# Substitutions in a minibinder against a CinA domain-containing protein

The target is a CinA domain-containing protein from Alphaproteobacteria.

Target sequence: MVDNQVMRVLDAFRRQSLRIVTAESCTGGLIAAALTEIGGSSDAVEGGFVTYSNALKQSALGVQAATLQIHGAVSEATVAEMAEGALRSAPDASVSIAVSGVAGPGGGSPDKPVGLVCFGWMRRGHAALSAARNFPGDRRAVRAATVGYALTLLEQIAADASD

Starting binder sequence: MRYRVGIAPAYRLDRNTYRADAADYYEADDEDAAIRKAVRDLKRPRREDPDFYVVVITYERDGVRIRATARYSLDELLEFLR

Predicted structure:
């Protein structure tokens, strides 16, 4: 199922000459891994960043220190800045997708429970977009659901771009 | 679908931080209409010119709340009225 979804994303991006850059935290590179598992992905995938620590989000992607201090790493503000920073750092990419979440089993709080994942995405020349989702299950399930939804967002970006 | 738009003046405090003032929110069923309404009614600060404006647009797609953010100069905002 993910393989079919990846194929749809890659085909749509190739047709429109769109190139993907990822900015991952809680998934540890799983989005980039899914996108690159199928041969020929180099036509549509620029690369990715795995910014697991707050320091790396700042130094590699330019996430503002105040954003992390005020909103935390798992926030729509942070993933929007991650998506923007990924495009800035990858000038040959046209689309970024960023994720940051609480995969568990620890690290949750009442305001940010295990399963909360924020998504940021940006098409070059357009506004940075973000949303939050709450996924059920354990760490593996949350990470897998995050990959699946990231691919869904990429499908939506490609569909909107063809219009 | 309803679009909710806020535009806040922002002031750079240092390389890594800025402060954004509170914004009034404007709603319409058309994104451009909501933006134009927010720009038309934009209150300009009296004391200090902002370094930029932060535009936040919230809407729903497929049951998911989407937040769009962008930074604009005043001149760029005024282009929406044309």
């Amino acid at each position: 199922m993910v393989d079919n979804q990846v194929m749809r994303v890659l085909d749509a991006f190739r047709r429109q000459s769109l190139r993907i850059v990822t900015a991952e935290s809680c998934t540890g590179g799983l989005i980039a891994a899914a996108l690159t598992e199928i041969g020929g992905s180099s036509d549509a995938v620029e690369g990715g960043f795995v910014t697991y620590s707050n320091a790396l989000k700042q130094s590699a992607l330019g996430v503002q220190a105040a954003t992390l201090q005020i909103h935390g790493a798992v926030s729509e503000a942070t993933v929007a800045e991650m998506a923007e920073g990924a495009l800035r750092s990858a000038p040959d990419a046209s689309v970024s997708i960023a994720v940051s979440g609480v995969a568990g089993p620890g690290g949750g709080s009442p305001d940010k429970p295990v399963g909360l994942v924020c998504f940021g995405w940006m098409r070059r020349g357009h506004a940075a977009l973000s949303a939050a989702r709450n996924f059920p299950g354990d760490r593996r399930a949350v990470r897998a659901a995050t990959v699946g939804y990231a691919l869904t967002l990429l499908e939506q970006i490609a569909a909107d771009a063809s219009d | 679908m309803r679009y909710r738009v806020g535009i806040a003046p922002a002031y750079r405090l240092d390389r890594n931080t800025y402060r954004a003032d509170a914004a009034d929110y404007y709603e319409a069923d058309d994104e451009d209409a909501a933006i134009r309404k927010a720009v038309r009614d934009l209150k300009r600060p009296r004391r200090e010119d902002p370094d930029f404006y932060v535009v936040v647009i919230t809407y729903e797609r497929d049951g998911v709340r989407i937040r769009a953010t962008a930074r604009y100069s005043l001149d760029e905002l005024l282009e929406f009225l044309r």

All structures and binding effects described here are computed estimates, which only experiments could confirm.

1. A20Y+A68G+T69I is made on the starting binder, the first template. Loop residue A20 has no lasting target contact. In binder strand 4, A68 grazes target A127, A128 and L129, and T69 forms a backbone hydrogen bond with target A128. The combination is predicted to weaken binding, and the template stays. Y20 remains out of contact, G68 grazes target A128 and L129, and I69 keeps the backbone bond. Binder R67 no longer rests against target E76, a loss that cannot be assigned to any one substitution.

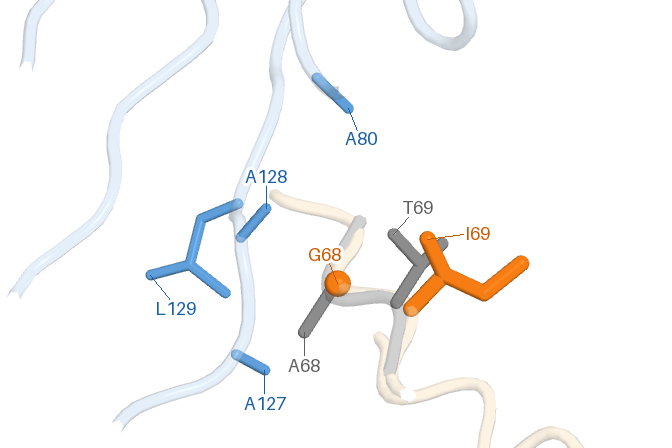
T69I and A68G near target A80, A127, A128 and L129, with old side chains in gray, new ones in orange and target residues in blue. Only one of the repeated predictions is pictured each time, with dashes for its possible hydrogen bonds; the text goes by what most predictions agree on, which may be fewer bonds.

2. R15P+N16D+T69V changes two loop positions and strand 4. R15 makes no regular contact, N16 brushes target Q64, A65 and A66, and T69 bonds to the backbone of target A128. In predicted binding, this design is superior to the template and replaces it. D16 lies against target I70 and hydrogen-bonds to target H71, P15 skims target A66 and I70, and binder Y18 now meets target A77 and E81. Better seating of the loop plausibly outweighs the loss of the backbone bond at V69 and of the contact between binder R67 and target E76.

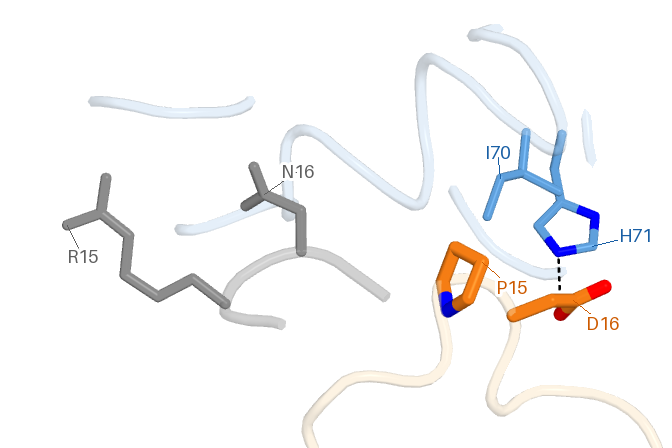
N16D and R15P with target I70 and H71, the old binder superposed on the new pose.

3. Y18G+R61K+I66V shortens three contacting side chains. Loop residue Y18 lies against target A77 and E81 and hydrogen-bonds to the latter, R61 in strand 3 forms a salt bridge with target D160, and I66 in strand 4 sits on target W121 and L129. Predicted binding is greatly weakened, and the template is kept. No reliable binding pose emerges. Removing an aromatic ring, shortening a cation and trimming a hydrophobic contact could each contribute.

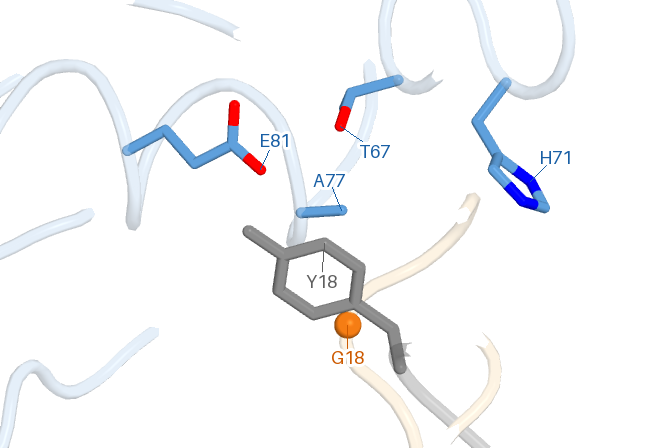
Y18G with target T67, H71, A77 and E81.

4. In D62E+I66S+V69Q, loop residue D62 starts in slight contact with target Q156, I66 covers target W121 and L129, and V69 grazes target A128. Relative to the template, the combination is predicted to strongly disfavor complex formation and is dropped. The binder cannot be placed with confidence. A small polar serine seems poorly suited to the tryptophan and leucine surface, although its effect is not isolated.

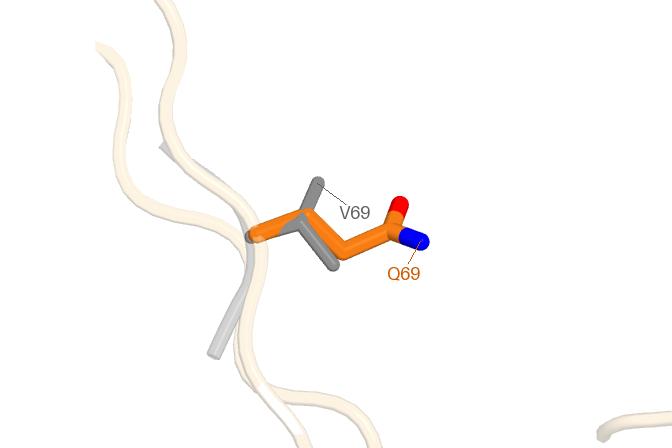
V69Q, superposed on the template's pose, with no target residue near enough to draw.

5. Y18R alone replaces the tyrosine that contacts target A77 and hydrogen-bonds to target E81. It weakens predicted binding and is not carried forward. R18 makes no lasting target contact, although arginine could in principle pair with a glutamate. The ring's contact surface therefore seems more useful here than a positive charge.

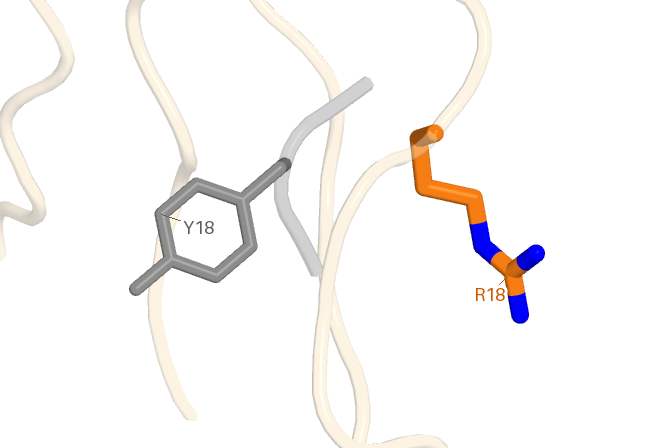
Y18R, with the old binder superposed on the new pose and no target residue near enough to draw.

6. A68G alone removes a strand 4 methyl group from a residue that lightly touches target A128 and L129. The resulting binder is predicted to be superior to the template and takes its place. G68 keeps the same light contacts, and the gains appear in the loop: binder D16 settles against target H71, while binder Y18 trades its packing against target E81 for target E76 and hydrogen-bonds to target S130. Glycine may permit a small adjustment of the whole binder. The loss in design 1 thus probably reflects the accompanying substitutions or the earlier template.

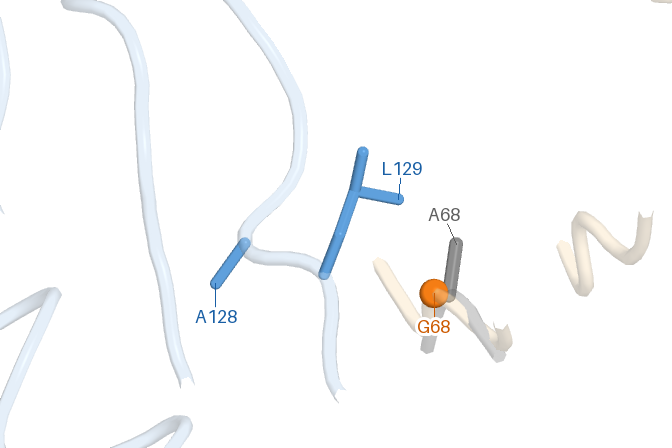
A68G beside target A128 and L129.

7. D16Y+R19H+D62T alters three loop residues. D16 contacts target I70 and H71, hydrogen-bonding to the histidine, R19 also leans on target H71, and D62 hydrogen-bonds to target Q156. The computed binding is far weaker than that of the template, which stands. The design has no dependable pose. Changing both partners of target H71 may unseat the loop, and the bond to target Q156 is also at risk.

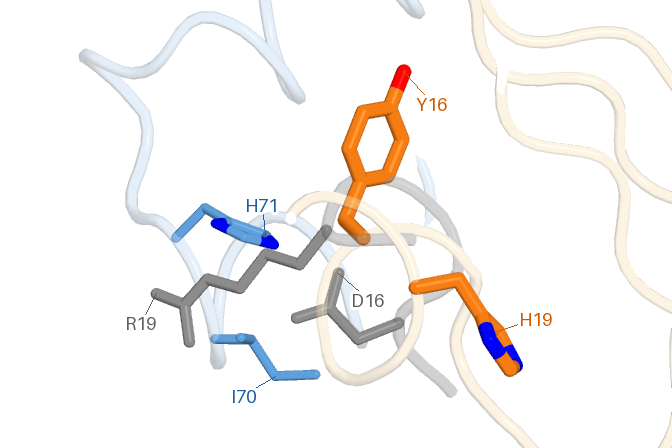
D16Y and R19H, superposed on the template's pose, with target I70 and H71.

8. D49P places proline in a binder loop at a position with no regular target contact. It is predicted to disfavor complex formation and is discarded. P49 is likewise away from the target, yet binder D16 loses its contacts with target I70 and H71, including the hydrogen bond. Proline's backbone restriction may act indirectly, but the contacts do not show how.

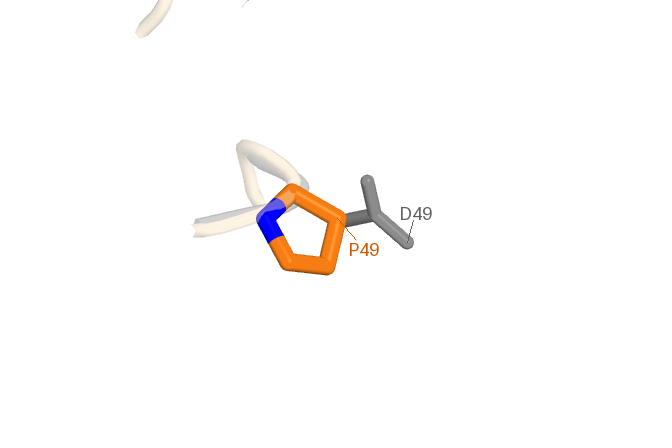
D49P, with no target residue near enough to draw.

9. R67T changes a strand 4 residue whose backbone hydrogen-bonds to target S130. The substitution weakens modelled binding, so R67 stays. T67 preserves the backbone pairing, and binder V69 even gains a backbone bond to target A128. However, binder D16 packs less well against target H71, and binder Y18 loses target E76 and S130. Extra strand pairing apparently does not compensate for a looser loop.

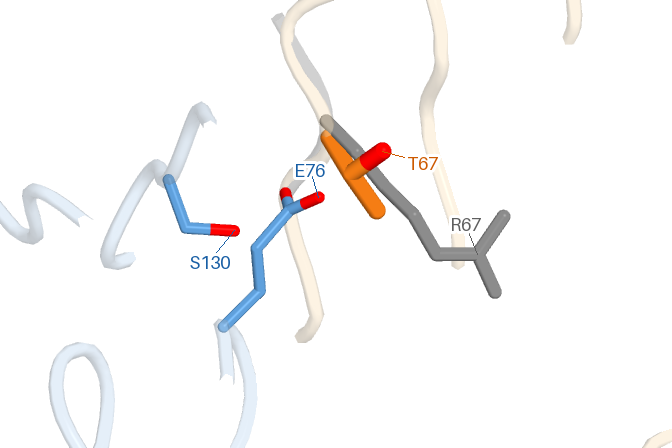
R67T with target E76 and S130.

10. In Y18Q+R19H+A70M, Y18 initially contacts target E76 and A77 and hydrogen-bonds to target E76 and S130. R19 leans on target H71, and A70 in strand 4 rests on target A127. Predicted binding is about on par with the template, which is retained. Q18 only brushes target Q64 and E81, and binder D16 packs less closely against target H71. H19, however, lies against target A77 and E81 and hydrogen-bonds to the glutamate, while M70 stays on target A127. The histidine ring may partly take over the tyrosine's role.

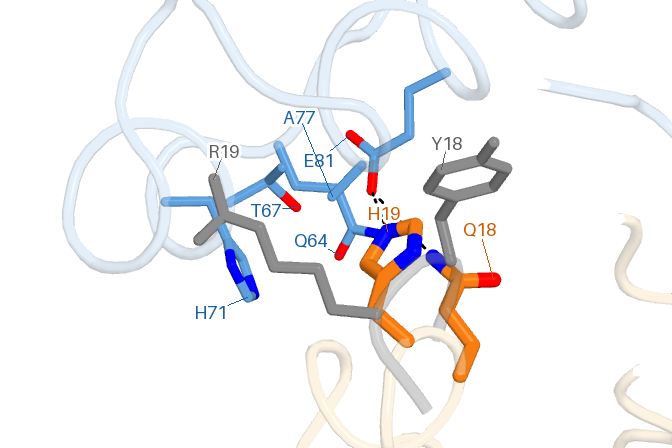
R19H and Y18Q with target Q64, T67, H71, A77 and E81, the old binder superposed on the new pose.

11. D16N restores the starting residue, replacing the carboxylate that sits against target I70 and hydrogen-bonds to target H71 with an amide. Predicted binding is weakened relative to the template, and D16 is kept. N16 only skims these two residues, and a new contact between binder Y18 and target A80 does not make up the difference. Because the side chains are nearly the same size, the charged, stronger hydrogen-bond acceptor is the likely advantage. This supports a role for N16D in design 2.

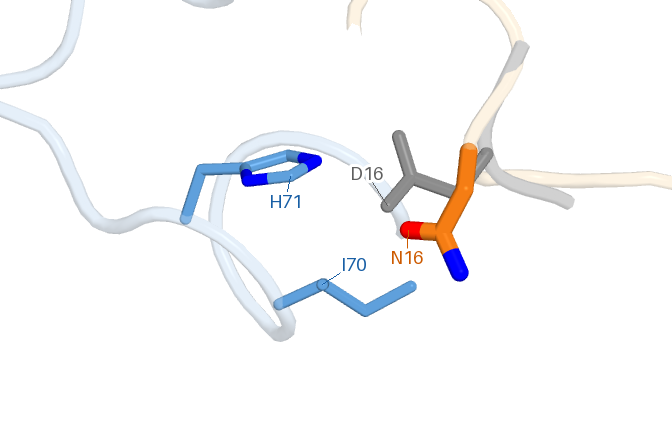
D16N with target I70 and H71.

12. D16I+R61T+G68M replaces the aspartate at target I70 and H71, the arginine that contacts target Q156 and pairs with target D160, and the glycine beside target A128 and L129. The set is expected to strongly disfavor complex formation and is not adopted. No trustworthy pose is obtained. Isoleucine offers no side-chain hydrogen bond, threonine cannot form the salt bridge, and methionine may crowd a position where glycine outperforms alanine.

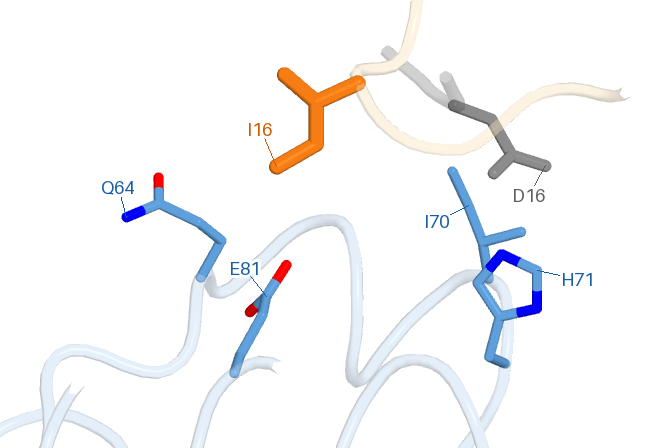
D16I, superposed on the template's pose, with target Q64, I70, H71 and E81.

13. D16V+R61Q+D62Y exchanges three charged residues: D16, bonded to target H71; R61, paired with target D160; and D62, bonded to target Q156. It greatly weakens predicted binding, leaving the template in place. The model finds no convincing arrangement of the complex. Disrupting polar contacts at two separate parts of the interface is a plausible cause.

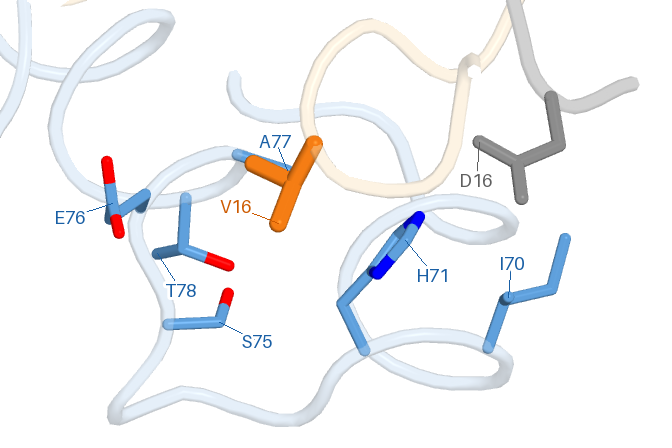
D16V, superposed on the template's pose, with target I70, H71, S75, E76, A77 and T78.

14. D16Q+Y59M+D62N converts the aspartates bonded to target H71 and Q156 into amides, and replaces the strand 3 tyrosine that lies on target L129. In predicted binding, this design is inferior to the template and is set aside. Q16 and M59 only graze target H71 and L129, respectively, and N62 loses regular contact. Binder Y18 also parts from target E76, A77 and S130. As in design 11, an amide seems an inadequate replacement for D16, though the other substitutions may share responsibility.

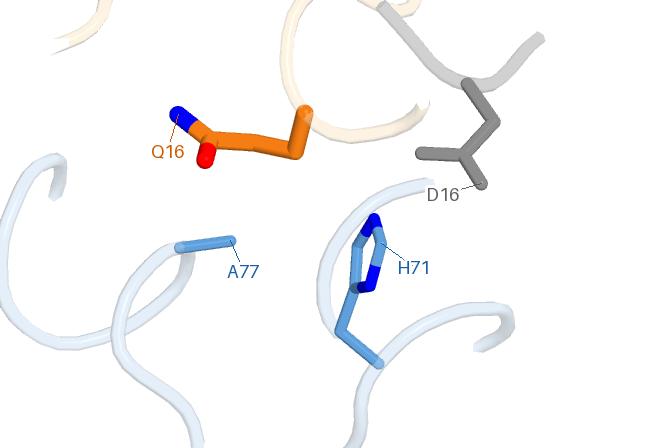
D16Q with target H71 and A77, the old binder superposed on the new pose.

15. D62E+V64F+R67A involves the aspartate bonded to target Q156, the strand 4 valine resting on target R133, and the arginine whose backbone pairs with target S130. Computed binding falls far below that of the template, which is unchanged. The binder's placement is too uncertain to assign contacts. Phenylalanine may be too bulky at position 64, and design 9 suggests a cost to losing R67, but the effects cannot be separated.

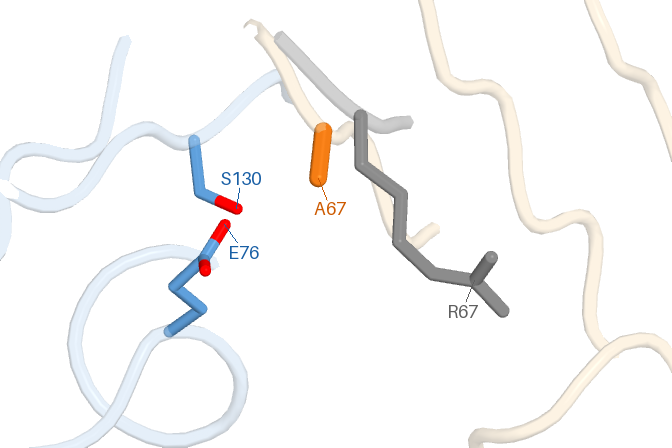
R67A with target E76 and S130.

16. Y59M+D62L+I66F changes both Y59, on target L129, and I66, on target W121 and L129, along with D62, bonded to target Q156. The combination is predicted to strongly disfavor complex formation and is not kept. No well-defined pose results. Together with designs 3 and 4, this suggests that position 66 needs a particular shape as well as hydrophobicity, although it is never varied alone.

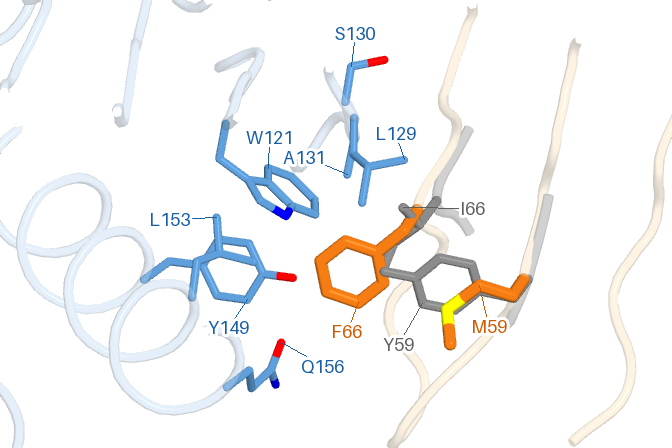
I66F and Y59M, superposed on the template's pose, with target W121, L129, S130, A131, Y149, L153 and Q156.

17. Y18F+D32R+A70S removes the hydroxyl from Y18, which lies against target E76 and A77 and hydrogen-bonds to target E76 and S130. D32 in helix 1 has no regular target contact, and A70 rests on target A127. The combination strengthens predicted binding and becomes the template. F18 keeps the ring contacts without the hydrogen bonds, and binder P15 now sits firmly on target A66. R32 remains out of contact, and S70 only grazes target A127. The hydroxyl appears dispensable, but no single substitution can be credited with the gain.

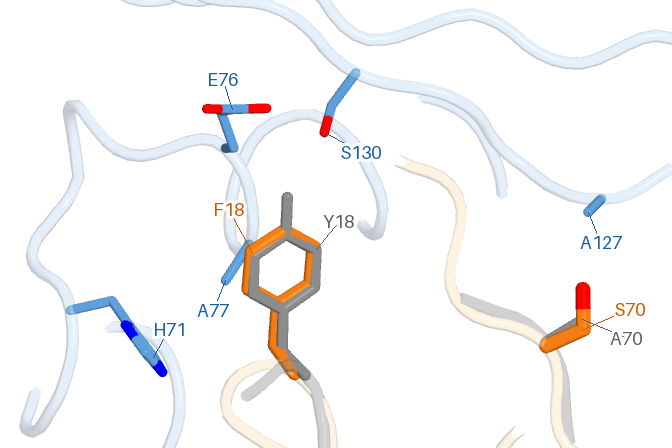
Y18F and A70S with target H71, E76, A77, A127 and S130.

Design 17 is the best overall, with a confidently modelled interface and far better predicted binding than the starting binder. It carries R15P+N16D+Y18F+D32R+A68G+T69V+A70S.

Final binder sequence: MRYRVGIAPAYRLDPDTFRADAADYYEADDERAAIRKAVRDLKRPRREDPDFYVVVITYERDGVRIRGVSRYSLDELLEFLR

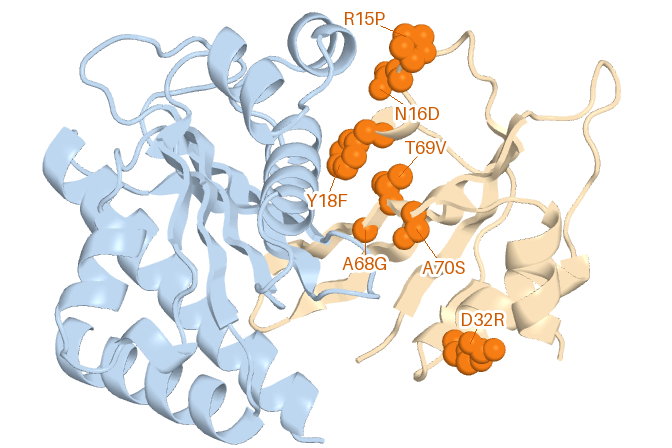
The final complex, with the target in pale blue, the binder in pale orange and side chains that differ from the start as orange spheres.

The predictions favor a binder that pairs a strand with the target while seating a loop against its helices. In the loop, the clearest preference is for aspartate at 16, against target I70 and H71. An aromatic ring at 18 suits target E76 and A77, with P15 on target A66 and R19 on target H71 in support.

Along strand 4, single substitutions favor arginine over threonine at 67, where the backbone bonds to target S130, and glycine over alanine at 68. The best model also places branched hydrophobic residues at 66, on target W121 and L129, and at 64, on target R133. Binder R61 and R71 form salt bridges with target D160 and E84, respectively, and binder D62 hydrogen-bonds to target Q156. The preferences at 61, 62, 64 and 66 rest on combined substitutions, and position 71 is untested.

The predictions argue against neutral residues at 16, arginine at 18 and proline at 49, and against changing several of the contacts between positions 59 and 68 at once.